# Redesigning a nanobody against the mycothiol system anti-sigma-R factor

The starting design is a nanobody (VHH) that lies across a helix and the following loop of its target, the mycothiol system anti-sigma-R factor from Actinomycetota. Every structure and outcome here comes from computational prediction, not from measurement.

Target sequence: MKQLCQETLERAYLLLDGEGSPAERAEIQQHLEACSPCYERYGLNAEVKSLIARLQGATPCPDGLRLKISEMLQLR

Starting design: QLQLVESGGGLVQAGGSLRLSCTASGSTRSGGWFRQGPGKEREFVAYISRSGGSTYYADSVKGRFTISRDNAKNTLYLQMNSLKSEDTAVYYCAARESSGSPLAVWGKGTRVTVSS

Structure prediction before any mutation:
Amino acid sequence: MKQLCQETLERAYLLLDGEGSPAERAEIQQHLEACSPCYERYGLNAEVKSLIARLQGATPCPDGLRLKISEMLQLR
Amino acid sequence: QLQLVESGGGLVQAGGSLRLSCTASGSTRSGGWFRQGPGKEREFVAYISRSGGSTYYADSVKGRFTISRDNAKNTLYLQMNSLKSEDTAVYYCAARESSGSPLAVWGKGTRVTVSS
């Protein structure tokens, strides 16, 4: 695995459940996504998706739920 | 500068237990354990939040390993039970320092060898 992608993964594991600043978590998420071809080769796609979800904190509102709520509020 | 020192590694028979310690020279935020087996890349083992209220484990160690911490002693722990030969590795402690640095600080590692 490329050293940058390995280091990004290791940093992400320490930023779970609201650790770090929002900017740090967003930066790490961008780097995780940029390394997607590398992680796919190593069979890590499911793990990386799980990490991205936890980078938002302990109990984030799921993106699908936020989208559904927004659609309800803008029903026409 | 924050320093981390692991201890508690050694030789143990399969099915046995070990407890690793990681003592920090100062307070830390979140921390974790990683390991590197012979000829393998370093892999995640366990995570613990700053307060100790949240944990996360690699699938390969769930139910066998428990991460904990004692913030009064600036120490992280890894209790390893039901050890298998595939757990043989150098175990590294990593933590974020309280000063808010974006980079993790790493220990030098402690070797765990599980014999069959």

Residues are numbered sequentially along each chain, not by an antibody scheme.

The binder's F34, F44, Y47 and Y56 cover a hydrophobic patch formed by target Y13, L14 and L16. Salt bridges join binder R42 to target E10 and binder R96 to target E24. Binder S30, R50 and S54 meet the target's acidic loop at D17 and E19, while binder E41 reaches target M1. This is the first working design, and each mutant is built from the working design and compared with it.

## 1. G31Y, A94D and R96T

Binder G31 and A94 both graze target L14, while binder R96 lies against target L14 and L15 and pairs with E24. The mutant scores far below the working design and cannot be placed reliably on the target. Crowding, a charge beside a leucine and the loss of arginine's reach are all plausible causes.

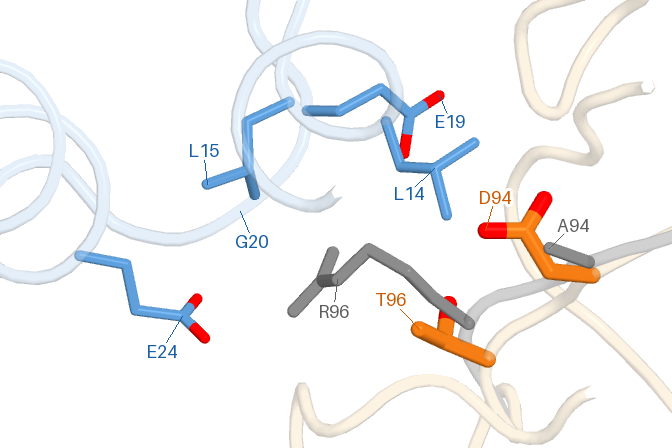
R96T and A94D near target L14, L15 and E24, with old side chains gray, new ones orange and target residues blue. In every panel, a dashed line is a polar contact in that particular model; a bond that most other predictions lack is treated as absent in the text.

## 2. S30R and Y56K

Binder S30 hydrogen-bonds to the backbone of target L14 and touches E19. Binder Y56 rests on target Y13, L16 and R54 and hydrogen-bonds to E47. The calculation strongly disfavors the pair and leaves the binding mode uncertain. Lysine would replace a broad ring with a positive charge near target R54, though either change could be responsible.

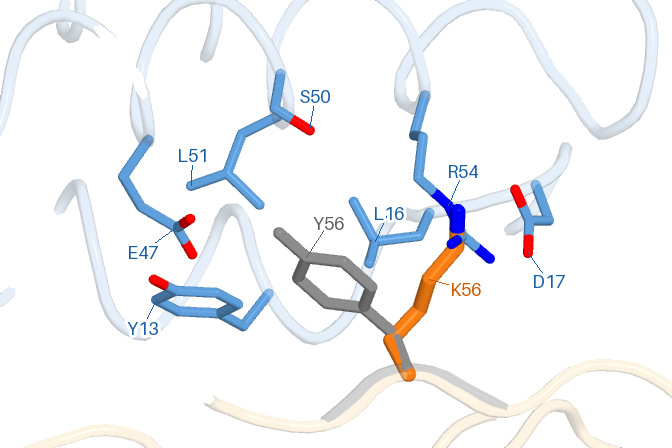
Y56K beside target Y13, L16, E47 and R54.

## 3. S49M, S54W and L103D

Binder S54 hydrogen-bonds to target D17 and R54, whereas binder S49 and L103 only brush target E19 and R11, respectively. The modelled interaction gets much weaker, and no dependable pose emerges. Tryptophan may be too bulky for the serine's polar niche, but its effect is not isolated.

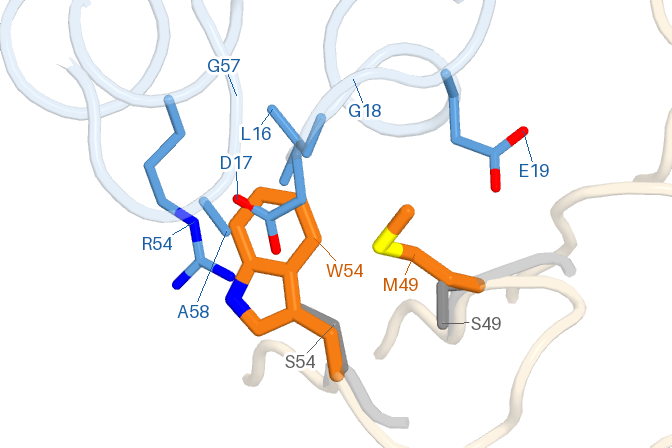
S54W and S49M near target D17, E19 and R54.

## 4. Y47A

Binder Y47 covers target L14 and L16 and hydrogen-bonds to the L16 backbone. Trimming it to alanine is computed to be highly unfavorable, and the complex becomes poorly defined. In this setting, the ring's cover of the leucines and its hydrogen bond probably help anchor the binder.

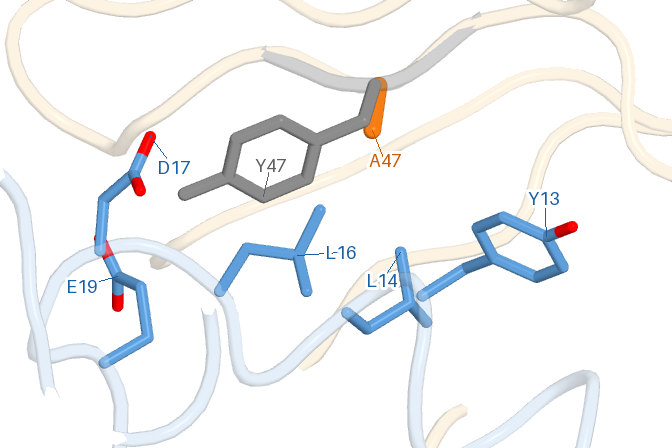
Y47A facing target Y13, L14 and L16.

## 5. R29H

Binder R29 makes only glancing contact with target E19. The histidine mutant scores below the working design, with no trustworthy placement. So light a contact explains little, although losing a positive charge near an acidic loop may matter.

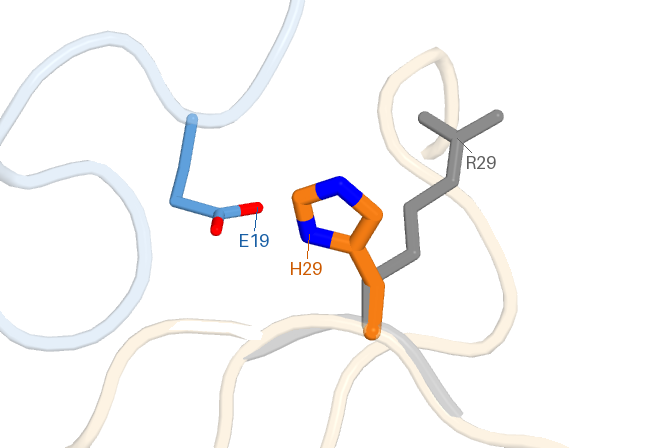
R29H next to target E19.

## 6. R96Y

Binder R96 runs along target L14 and L15 and forms a salt bridge with E24. Tyrosine scores about level with it, so the working design keeps arginine.

The ring preserves both leucine contacts, and binder R29 takes over the bridge to target E24. Binder F34 and Y47 gain contact with target L14 and E19, respectively, while binder S54 loosens against target D17. The charge at binder position 96 seems replaceable when the leucines stay covered and another arginine compensates.

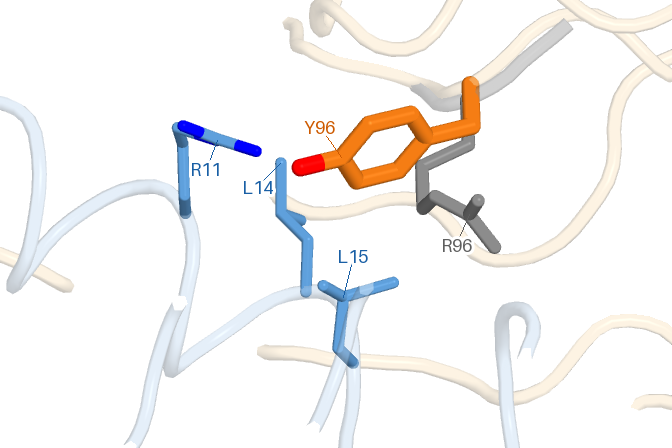
R96Y alongside target R11, L14 and L15.

## 7. S49D and Y56T

Binder S49 sits at the edge of target E19, and binder Y56 spans target Y13, L16, E47 and R54. Together the changes are expected to hurt badly, and the pose is unresolved. Aspartate may repel the acidic loop, and threonine lacks tyrosine's reach. As in mutant 2, the loss of Y56 is suspect but not tested alone.

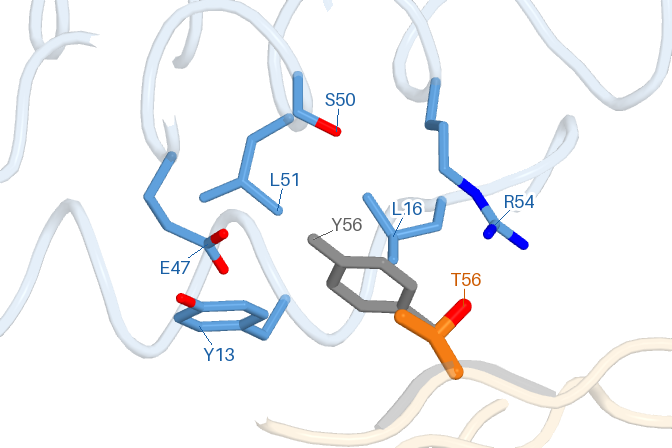
Y56T near target Y13, L16, E47 and R54.

## 8. S30Y and P102Y

Binder S30 bonds to the target's L14 backbone beside E19, and binder P102 skims target R11 and E24. With two tyrosines, the mutant scores far below the working design. Its contacts cannot be read with confidence, but a ring may not fit where serine approaches the backbone so closely.

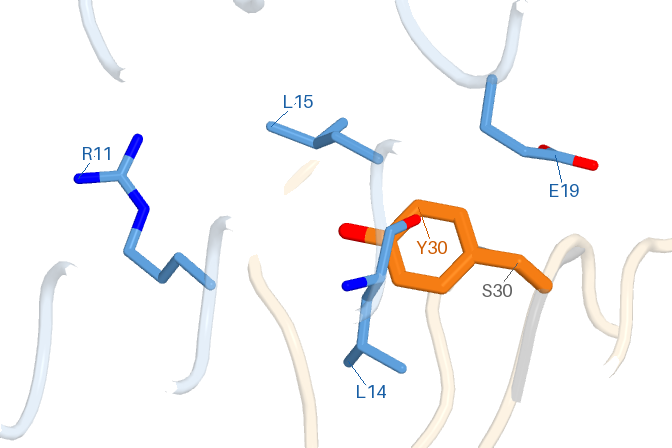
S30Y beside target L14, L15 and E19.

## 9. S54M and P102L

Binder S54 makes hydrogen bonds with target D17 and R54, while binder P102 lightly meets target R11 and E24. The pair is disfavored by the calculation, and its placement is doubtful. Methionine cannot reproduce the hydroxyl's bonds, which could mask any contribution from the leucine.

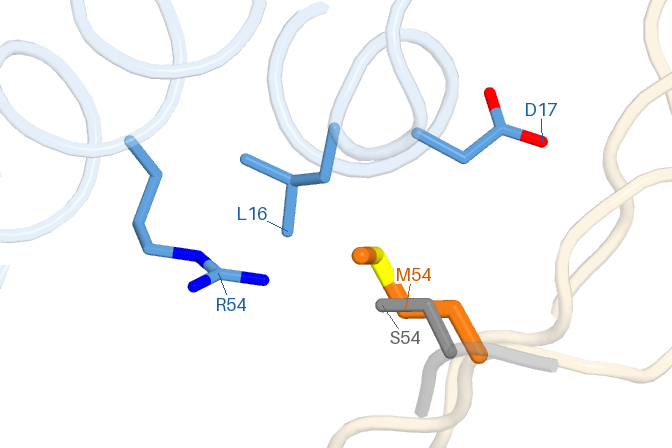
S54M near target L16, D17 and R54.

## 10. S30F, S54N and R96N

Binder S30 bonds to the target's L14 backbone, binder S54 to target D17 and R54, and binder R96 contacts target L14, L15 and E24. The modelled interaction becomes far weaker, with no clear arrangement of the chains. Disturbing these polar contacts while reducing cover over the leucines may be too much at once.

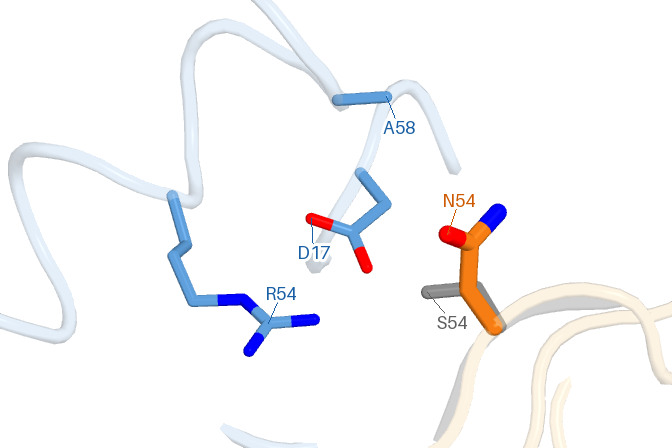
S54N beside target D17, R54 and A58.

## 11. R96N and P102R

This mutant removes an arginine from binder position 96, where it meets target L14, L15 and E24, and adds one at 102, where proline grazes target R11 and E24. The exchange is computed to be unfavorable, and the geometry is uncertain. Asparagine probably covers the leucines less well than arginine or tyrosine, and the new arginine may repel target R11.

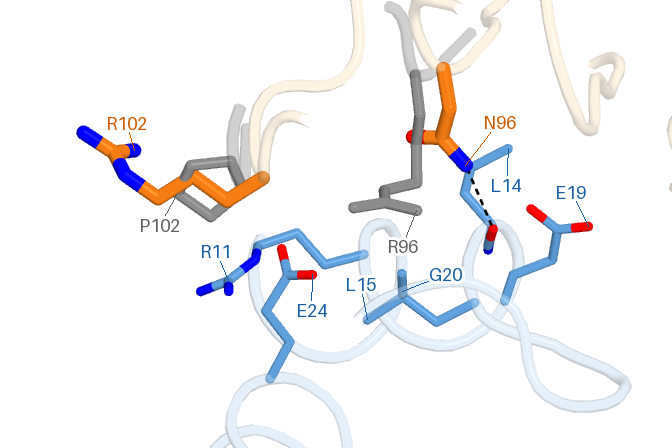
R96N and P102R near target R11, L14, L15 and E24.

## 12. G32K

Binder G32 lies just within reach of target L14. Lysine here is expected to hurt greatly, and the prediction settles on no reliable pose. A long, charged side chain probably finds no room against the hydrophobic patch, or the binder's backbone may need glycine's flexibility.

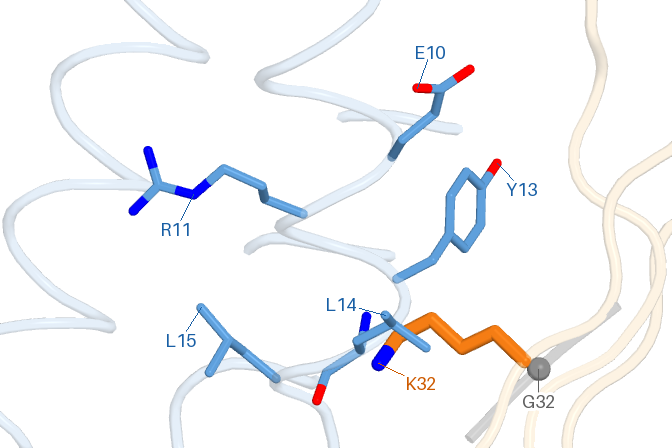
G32K facing target E10, Y13 and L14.

## 13. Y47A, P102V and A104V

Binder Y47 lies over target L14 and L16 and bonds to the latter's backbone. Binder P102 brushes target R11 and E24, and binder A104 brushes target L14. The mutant scores above the working design and replaces it, carrying all three changes forward.

Binder V102 now presses against target E24, and V104 against target R11 and L14, while A47 hardly reaches the patch. Binder S30 trades its bond to the target's L14 backbone for contact with L16 and a bond from its own backbone to E19. Binder R29 gains contact with that glutamate, and binder R50 loses its bond to it.

Since Y47A alone is strongly disfavored, the valines, singly or together, appear to compensate, perhaps by supporting a shifted fit that no longer needs the ring.

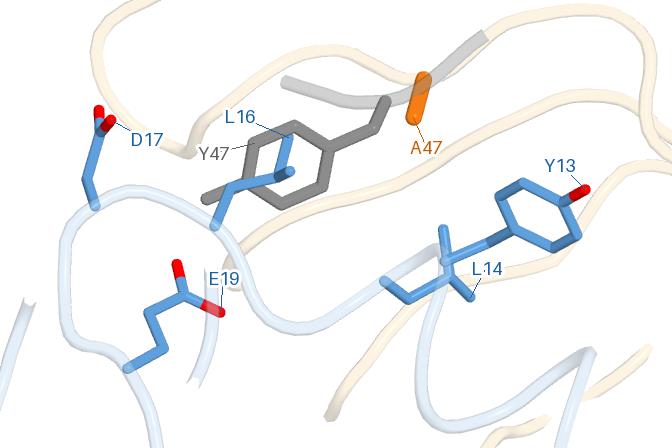
Y47A with target Y13, L14, L16 and E19.

## 14. G31N and A47T

Binder G31 faintly contacts target L14, as binder A47 does target Y13, L14 and L16. With these changes, the modelled interaction gets weaker.

Binder T47 settles against target Y13 and L14 and hydrogen-bonds to the Y13 backbone. Binder N31 stays peripheral, and S30 gains contact with target L14. However, target E19 loses its contact with binder R29 and a salt bridge with binder R96. The losses at the loop may outweigh the gains on the helix.

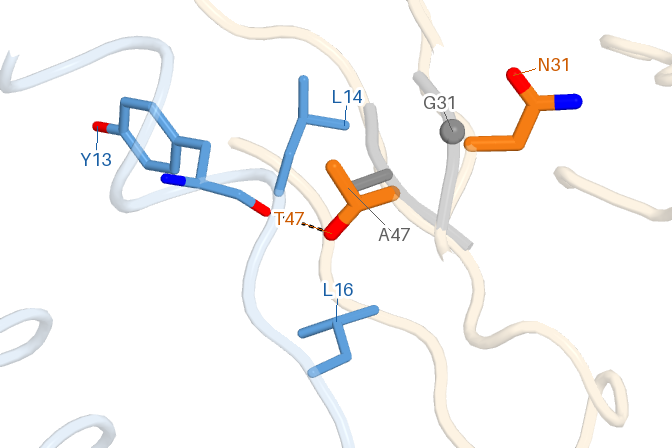
A47T and G31N near target Y13, L14 and L16.

## 15. G100Y, V102P and V104A

Binder G100 has no lasting target contact, V102 leans on target E24, and V104 on target R11 and L14. The calculation heavily disfavors this mutant and gives no credible placement. Apart from G100Y, it recreates mutant 4, supporting the idea that alanine at binder position 47 depends on the changes at 102 and 104.

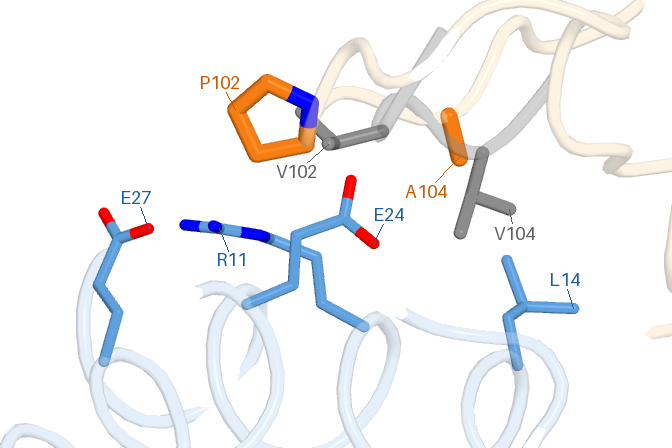
V102P and V104A beside target R11, L14 and E24.

## 16. V102T

Binder V102 sits against target E24, and threonine swaps one of its methyl groups for a hydroxyl. The change is computed to be favorable and enters the working design. T102 keeps the same contact, so the contacts alone do not explain the gain. A similarly shaped but more polar side chain plausibly suits the charged surroundings.

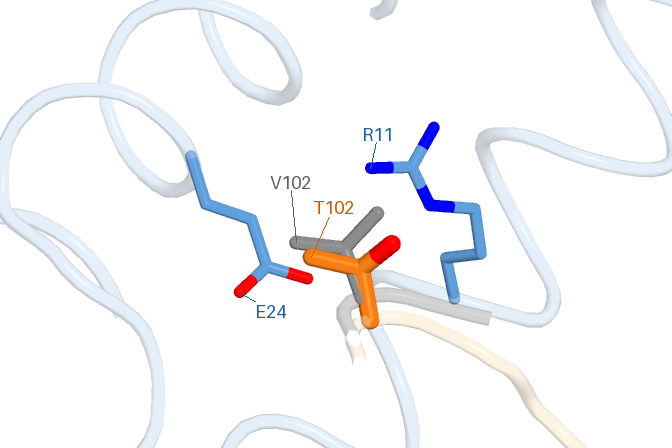
V102T near target R11 and E24.

## 17. S99H and G100D

Neither S99 nor G100 of the binder touches the target consistently. The modelled interaction gets stronger, and both changes join the working design.

Binder H99 lies against target E19, and backbone-to-backbone hydrogen bonds link binder H99 to target G20 and binder D100 to target S21. Binder T102 gains a hydrogen bond to target R11 and contact with L15. Binder R96 leans onto target E19 and gives up its bridge to E24, while binder R29 and S49 lose contact with target E19 and D17, respectively.

The gain may come from a loop shape that lets the two backbones pair, though neither change can be credited alone.

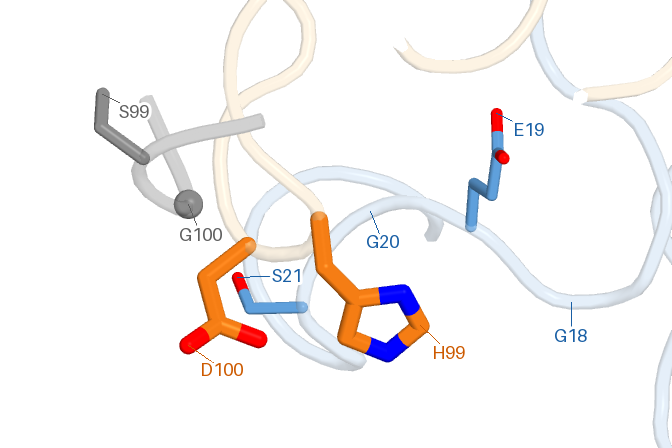
S99H and G100D along target E19, G20 and S21.

## 18. S54R

Binder S54 hydrogen-bonds to target D17. The arginine mutant scores below the working design, even though its new side chain forms a salt bridge with that aspartate. The cost of ordering a long side chain, or repulsion from the target's own R54, may exceed what the bridge provides.

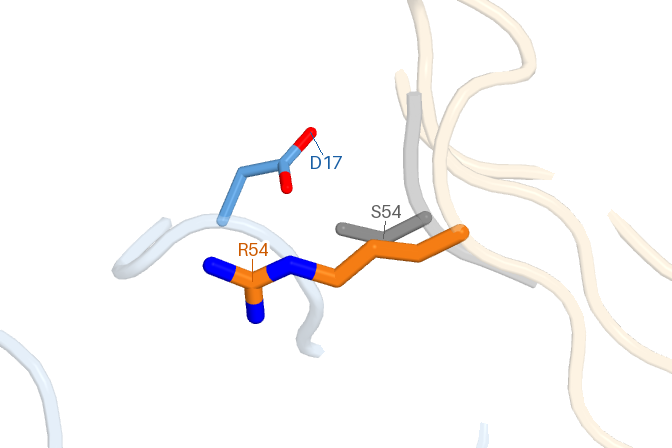
S54R next to target D17.

## 19. A94G

Binder A94 has only marginal contact with target L14. Removing its methyl group is expected to hurt severely, and the binder's position becomes uncertain. The contact seems too slight to explain this, so glycine may instead loosen the framework at the base of the binder's long third loop.

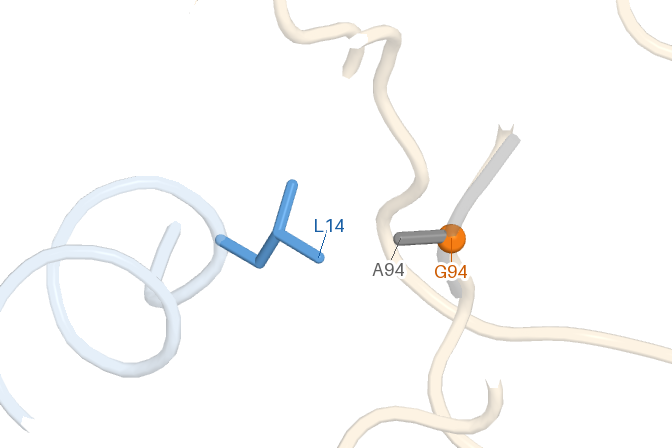
A94G beside target L14.

## The resulting design

The best design is mutant 17, which differs from the start by Y47A, S99H, G100D, P102T and A104V. It scores far above the starting design, and its interface is predicted with moderate confidence.

Final sequence: QLQLVESGGGLVQAGGSLRLSCTASGSTRSGGWFRQGPGKEREFVAAISRSGGSTYYADSVKGRFTISRDNAKNTLYLQMNSLKSEDTAVYYCAARESHDSTLVVWGKGTRVTVSS

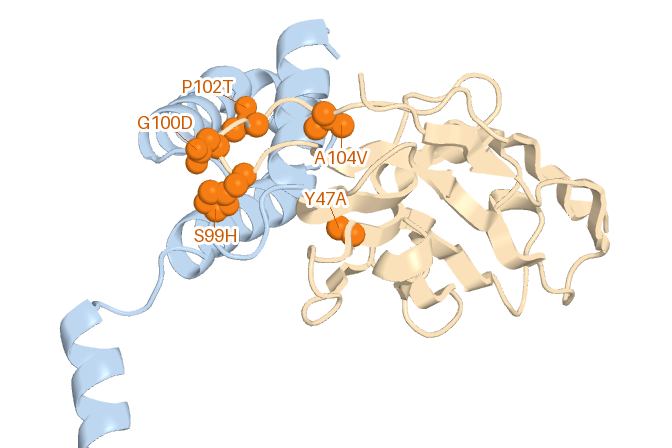
The whole final complex, with the target pale blue, the binder pale orange and side chains that differ from the start as orange spheres.

## What the predictions favor for this target

The predictions favor a binder that covers target Y13, L14, L15 and L16 with nonpolar surface. The binder's aromatic F34, F44 and Y56, the long stem of R96 and the compact V104 provide it. Tyrosine serves about as well as arginine at 96. Alanine at binder position 47 is favored only alongside the changes at 102 and 104.

Around that patch, the favored contacts are polar. Binder T102, preferred over valine, hydrogen-bonds to target R11 and E24 in the final model. Binder H99 and D100 pair their backbones with target G20 and S21, and the binder's small S30 and S54 bond to target E19 and D17. Binder E41, R42 and W106 engage the target's M1, Q6 and E10 region, though they are never varied.

The calculation disfavors the single binder changes R29H, G32K, S54R and A94G, so neither a faint existing contact nor a new salt bridge makes a change safe. Less certainly, because the evidence comes from combined changes, it argues against bulky residues at binder position 30, large nonpolar ones at 54, short polar ones at 96 and removal of the ring at 56.